Target, a DUF6942 family protein from Shewanella: MILGPTSATTIFYLPTAPTLCASWHYRNDDAIDKIVADNGNHWRKILVIMAKLMSPDDDWRQYMASELLKRHEAIVIDAQALSANAHRHIVCGQKMWQQLQLANDNPAKVAESRIIQLPYLDYRQCPNTLIQATREQYLLADINRKSSE

Starting design, a 93-residue helical minibinder: SEKFEKELEKLYKELNKTLTSPKAQKEYLELLAEFYEIYKKDNPEDDEEFEKKVAEKDPGISKDDAVEIEMILYNFIQENKDEVEEFLKKLLQ

Backbone model:
Amino acid sequence: MILGPTSATTIFYLPTAPTLCASWHYRNDDAIDKIVADNGNHWRKILVIMAKLMSPDDDWRQYMASELLKRHEAIVIDAQALSANAHRHIVCGQKMWQQLQLANDNPAKVAESRIIQLPYLDYRQCPNTLIQATREQYLLADINRKSSE
Amino acid sequence: SEKFEKELEKLYKELNKTLTSPKAQKEYLELLAEFYEIYKKDNPEDDEEFEKKVAEKDPGISKDDAVEIEMILYNFIQENKDEVEEFLKKLLQ
Repeated sequence: MILGPTSATTIFYLPTAPTLCASWHYRNDDAIDKIVADNGNHWRKILVIMAKLMSPDDDWRQYMASELLKRHEAIVIDAQALSANAHRHIVCGQKMWQQLQLANDNPAKVAESRIIQLPYLDYRQCPNTLIQATREQYLLADINRKSSE
Repeated sequence: SEKFEKELEKLYKELNKTLTSPKAQKEYLELLAEFYEIYKKDNPEDDEEFEKKVAEKDPGISKDDAVEIEMILYNFIQENKDEVEEFLKKLLQ
């Protein structure tokens, strides 16, 4: 299952799908609000963390409201392999690390293939300091490089 | 210590970017103390109880912003664990 555009350059790998109504589509203006309404605070926290990671500036609230899952990123649920065409892979939690055959504690493979291993997207495991370090080390460098072209 | 007082001032400023009620802003140390008790238990189910307490102090806060308050407080405690514990013991005597 994929949530978001198939053309997304960043893929988040999560183990468990949200409940979605039959009319749900990532292009719907209320797509994010519907995920939260149908799944509660667990999915609100996942989406807040994703918005903080992907927002080009400090306004993650605006990114969550208008951009999240629309263009730049998608979620792949219960993946058996990395998506072949994505530029960046954000693999969340030890279940997904093991399922995708990644190292558990020091991912040398990650450094070579634009694979970022994060804990599960829960603020107790993925606090603001980790989010900011991930942005600075891996995400903002790509944004800045494109801007300077 | 003087370094910790600067960290508390930084916390106050960071929370006030998200809190909307002057009462909640002034009472930020009560929010820290309440969250520290939940932090020690390390039980995600207690997060919703804390979020309700935030909303009681700041009725205008969104649920997304209540999550942001939790993330700010969690980060502060993680970075200042020993100092927070000692400070809160003195504060709550």

The site on the target was rich in positive charge, carried by R44, K45, K52, R61 and R124. Among these sat the nonpolar V48, I49, W60 and M64, while a loop running through Y123 and P127 led into a helix bearing N128 and T129. The starting binder faced this surface mainly with helix 4, supported by helix 3, the loop before it and parts of the first two helices.

All structures and binding changes here were computed, and none was measured in the lab. Each mutant was built on the best design so far, called the template, and compared with it.

## Mutant 1: K63G

The K63G mutant's predicted interaction was far stronger than the starting design's, and it became the template. On binder helix 4, K63 had rested against target R44, whereas glycine only grazed it. Removing a positive charge beside an arginine may have helped in this setting. Binder P44 also gained a contact with target R124, so the benefit could have come from a broader change in fit.

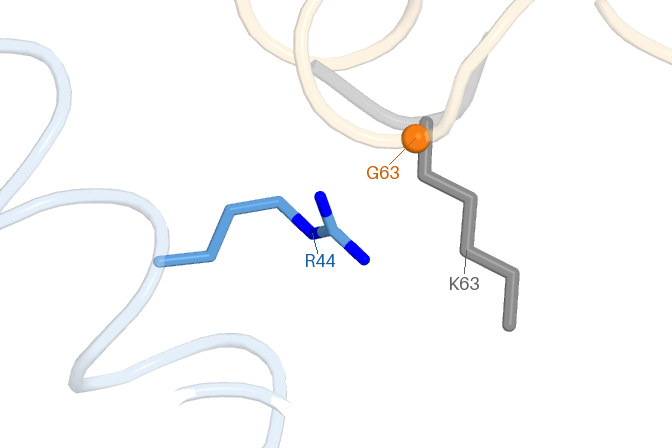
K63G beside target R44, with the old side chain in gray, the new one in orange and target residues in blue. Each close-up shows one of several predicted models, with close polar atoms joined by dashes; a bond that most other predictions lack is treated as absent in the text.

## Mutant 2: M71Q

With M71Q, predicted affinity fell sharply, so methionine stayed. On helix 4, M71 had packed against target K52, Y123 and N128. Glutamine still touched Y123 and N128, and it hydrogen-bonded to K52, N128 and the backbone of target C126, while binder P44 lost contact with target R124. The new bonds probably did not repay the cost of taking a polar amide out of water.

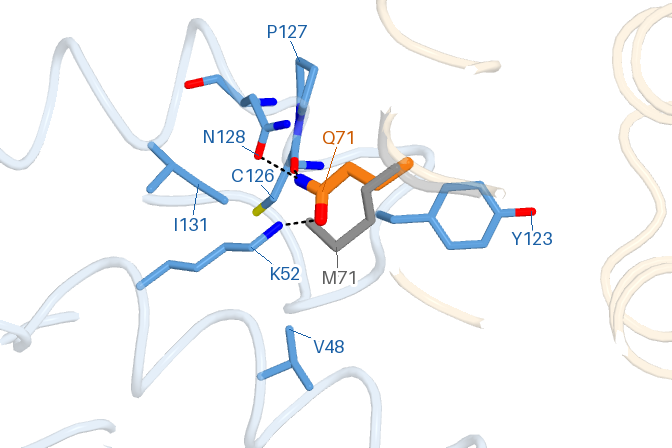
M71Q among target K52, Y123, C126 and N128.

## Mutant 3: D64G

Introducing D64G gave looser modelled binding, and the template was unchanged. D64, on helix 4, had formed a salt bridge with target R44 and lain against target V48 and M64. Glycine made only glancing contacts. Losing the whole side chain, along with glycine's tendency to loosen a helix, could explain the decline.

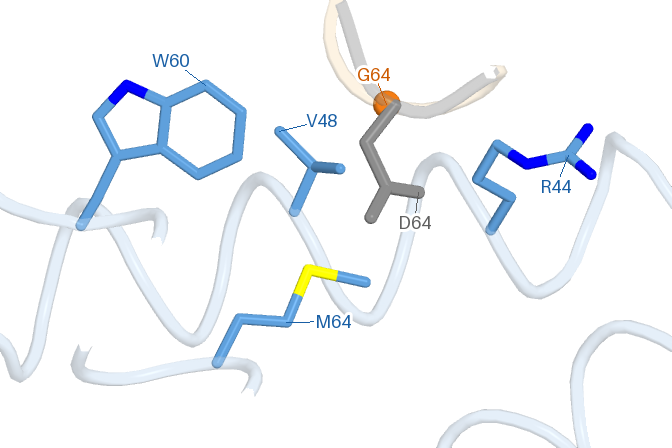
D64G with target R44, V48, W60 and M64.

## Mutant 4: D42I

The loop substitution D42I weakened predicted binding and was dropped. D42 had made a salt bridge with target R124. Isoleucine found no lasting partner, although the backbone of binder K41 picked up a hydrogen bond to that arginine. A branched, greasy side chain seemed a poor match for a loop beside a charged group.

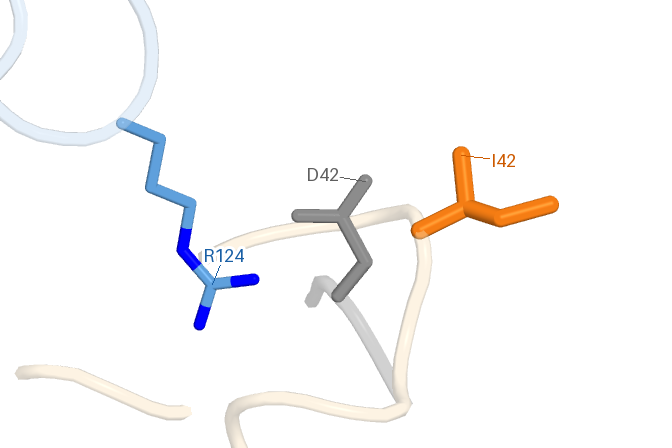
D42I next to target R124.

## Mutant 5: E68M

The E68M mutant lost a great deal of predicted binding strength and was set aside. From helix 4, E68 had paired with the charge of target K52 and leaned on target W60. With methionine, the binder could not be placed reliably on the target, so there were no new contacts to interpret. The likely problem was the loss of an acid facing a basic patch.

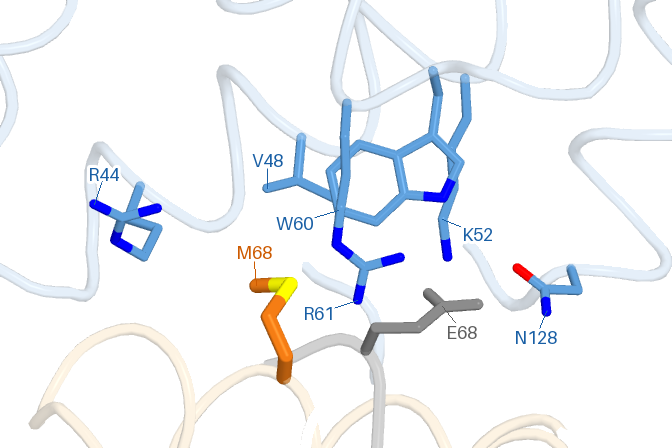
E68M and the target surface around K52, W60 and R61.

## Mutant 6: D42E

Where D42E was made, computed affinity was roughly preserved, and the template kept D42. The longer glutamate gave up the salt bridge and only brushed target R124. Binder P44 also lost that arginine, while binder V67 gained target V48. Taken with D42I, this suggested that polarity or negative charge in the loop mattered more than the particular salt bridge.

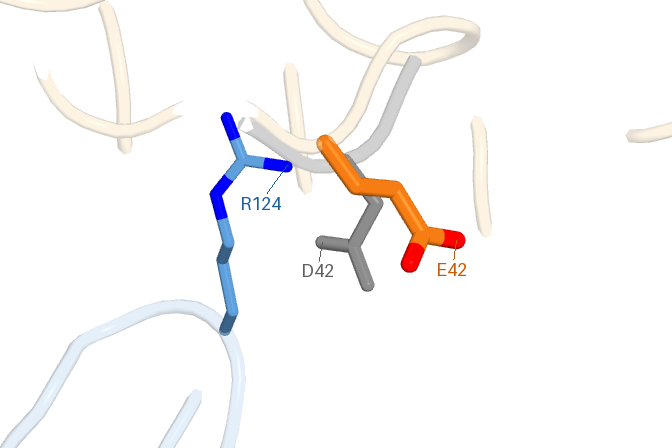
D42E next to target R124.

## Mutant 7: E79H

Introducing E79H led to much looser predicted binding, so it was not kept. Farther along helix 4, histidine packed against target T129, which glutamate had hardly reached, and binder E70 gained a hydrogen bond to target Y123. However, binder P44, Y74 and N75 lost their packing with target R124, P127 and N128, respectively. A closer local contact may have disturbed the fit along this stretch of the target.

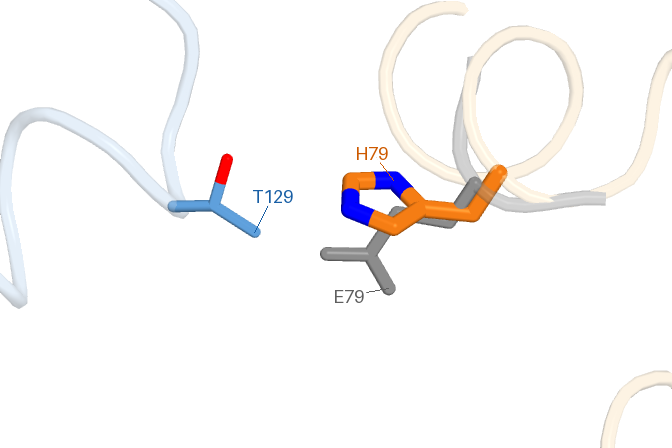
E79H beside target T129.

## Mutant 8: V67T

On helix 4, V67T greatly weakened modelled binding, and valine stayed. V67 had sat against target R44 and K45, but threonine scarcely met either. Binder E70 gained a hydrogen bond to target Y123, and binder P44 lost target R124. Arginine and lysine have hydrocarbon stems beneath their charged tips, and these probably suited valine's methyl group better than threonine's hydroxyl.

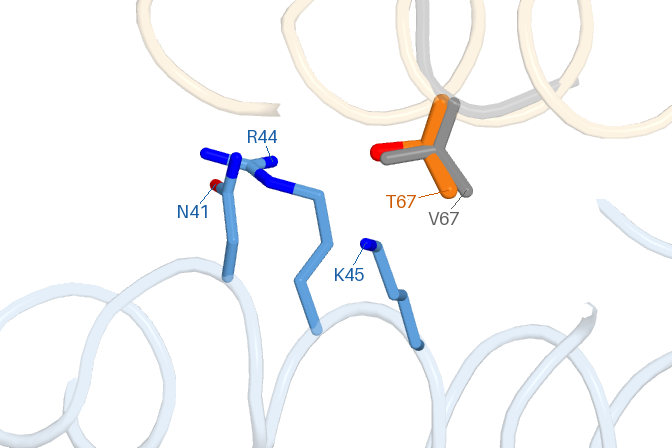
V67T with target N41, R44 and K45.

## Mutant 9: I72R

The I72R mutant's computed interaction was far weaker than the template's, and it was discarded. At this helix 4 position, both side chains only skimmed target N128, though binder N75 lost its packing against that residue. The contacts did little to explain so large a drop. Adding positive charge near a basic surface was one possible cause.

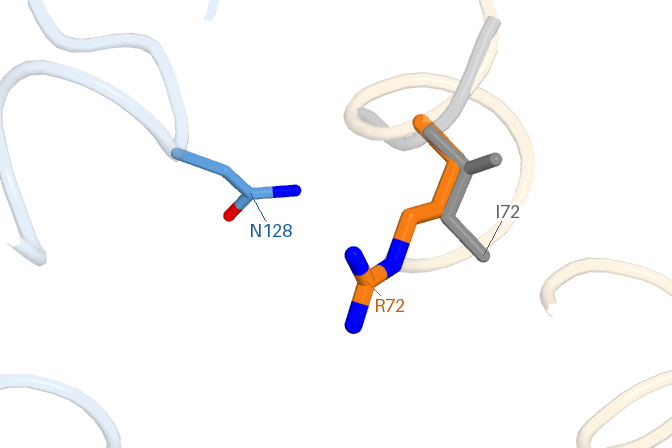
I72R near target N128.

## Mutant 10: I38M

With I38M, predicted affinity climbed, and the substitution joined K63G in the template. On helix 2, I38 had lain just within reach of target R124. Methionine lightly touched target Y123 as well. Its flexible, unbranched chain may have fitted the edge of the interface better, but such faint contacts left the reason uncertain.

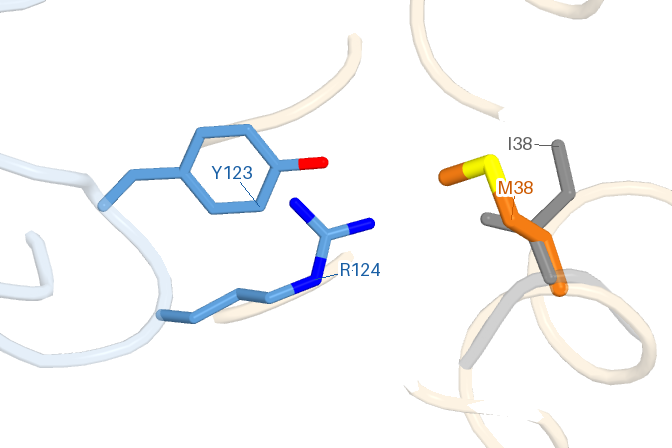
I38M near target Y123 and R124.

## Mutant 11: E68D

Introducing E68D produced tighter predicted binding, making I38M/K63G/E68D the template. Aspartate retained glutamate's salt bridge to target K52 and its contact with target W60, and it added a salt bridge to target R61. The shorter side chain apparently held its charge where both basic residues could share it.

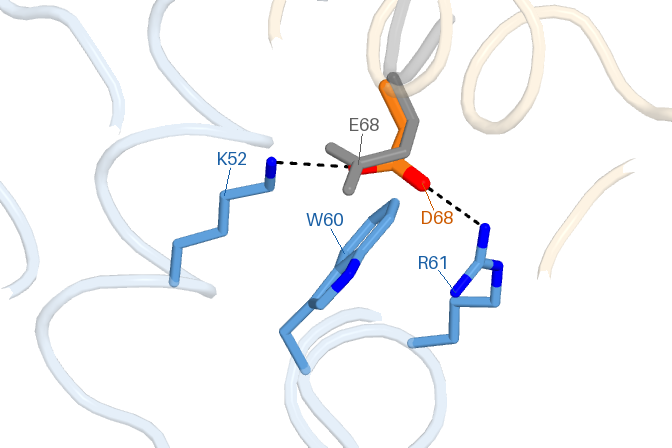
E68D among target K52, W60 and R61.

## Mutant 12: G63K

The reversion G63K left predicted binding about where it was, and glycine remained in the template. The restored lysine again lay against target R44, bringing like charges close, while binder N75 gained a hydrogen bond to the backbone of target N128. Glycine's large early advantage therefore seemed to depend on context. With M38 and D68 both present, lysine was tolerated.

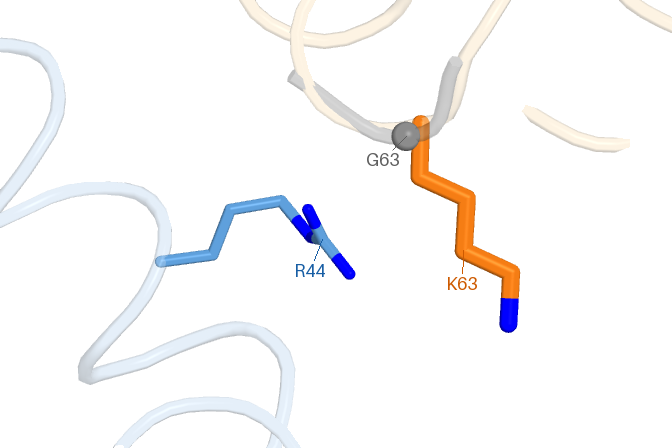
G63K beside target R44.

## Mutant 13: D68W

The D68W mutant's modelled interaction lost much of its strength, so aspartate stayed. D68 had bridged target K52 and R61 while touching W60, and the tryptophan version had no dependable bound arrangement. As with E68M, removing the acid was a plausible cause, perhaps compounded here by the bulky ring.

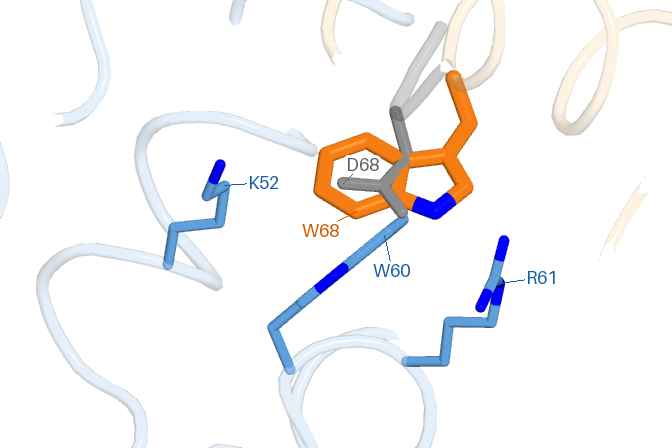
D68W with target K52, W60 and R61.

## Mutant 14: E51K

Where E51K was made, expected affinity dropped steeply, and the template stood. On helix 3, E51 had hydrogen-bonded to target N41. With lysine, the binder's position on the target became uncertain. Target K45 had been close enough to pair with E51 in the starting design, so reversing the charge probably introduced repulsion.

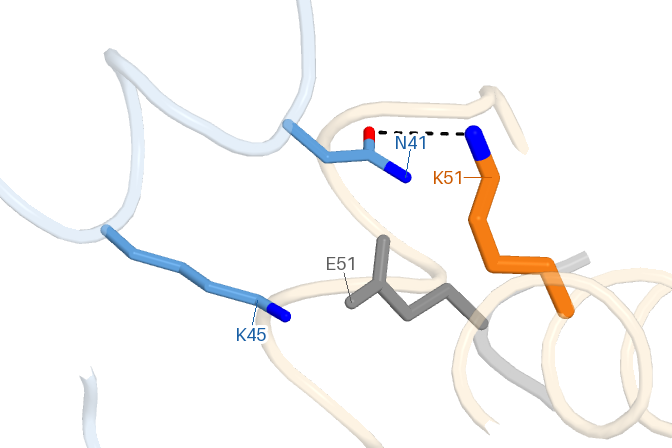
E51K near target N41 and K45.

## Mutant 15: D64S

Introducing D64S left predicted binding about steady, and the template kept D64. Serine held on to target W60 but gave up the salt bridge to target R44 and the packing against V48 and M64. That bridge thus appeared dispensable here. Glycine's poorer result hinted that even a small side chain helped, although it had been tried on an earlier template.

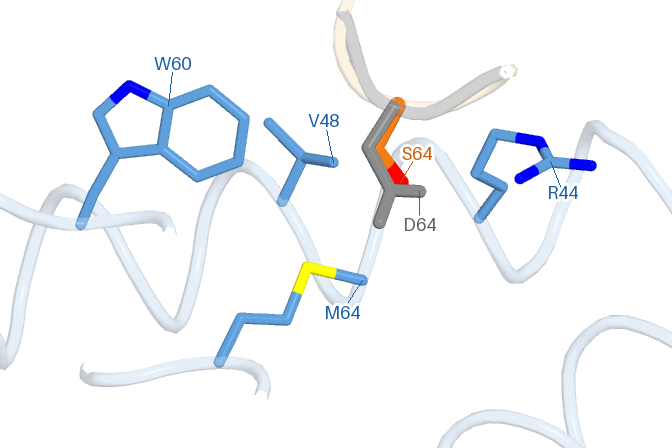
D64S with target R44, V48, W60 and M64.

## The resulting design

The best design was I38M/K63G/E68D, which was predicted to bind far better than the start.

Its sequence: SEKFEKELEKLYKELNKTLTSPKAQKEYLELLAEFYEMYKKDNPEDDEEFEKKVAEKDPGISGDDAVDIEMILYNFIQENKDEVEEFLKKLLQ

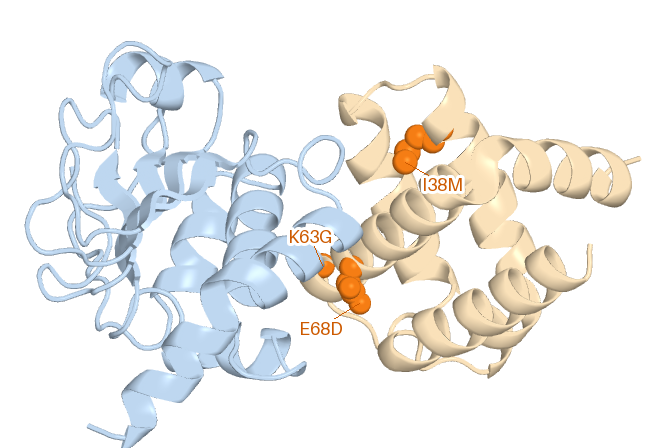
The whole final complex, with the target in pale blue, the binder in pale orange and the side chains changed by I38M/K63G/E68D as orange spheres.

## What this target wants

The predictions favored a binder that met this basic surface with acids arranged around a nonpolar center on helix 4. Binder position 68 called for an acid, preferably aspartate, which reached target K52 and R61. Binder V67 and M71 supplied the nonpolar packing, and polar replacements of similar size fared far worse. Binder Y74 and N75 engaged the target stretch from Y123 to T129, while binder D47 and D65 added salt bridges, though none of these four was varied.

Around that center, the predictions favored methionine at binder position 38, either acid at 42, and glutamate at 51 and 79. Position 64 accepted aspartate or serine. Glycine at 63 helped greatly at first but was about level with lysine in the final design.

The changes to avoid, by these predictions, were positive charge at 51 or 72, a hydrophobic residue in place of the acid at 42 or 68, added polarity at 67 or 71, glycine at 64 and histidine at 79.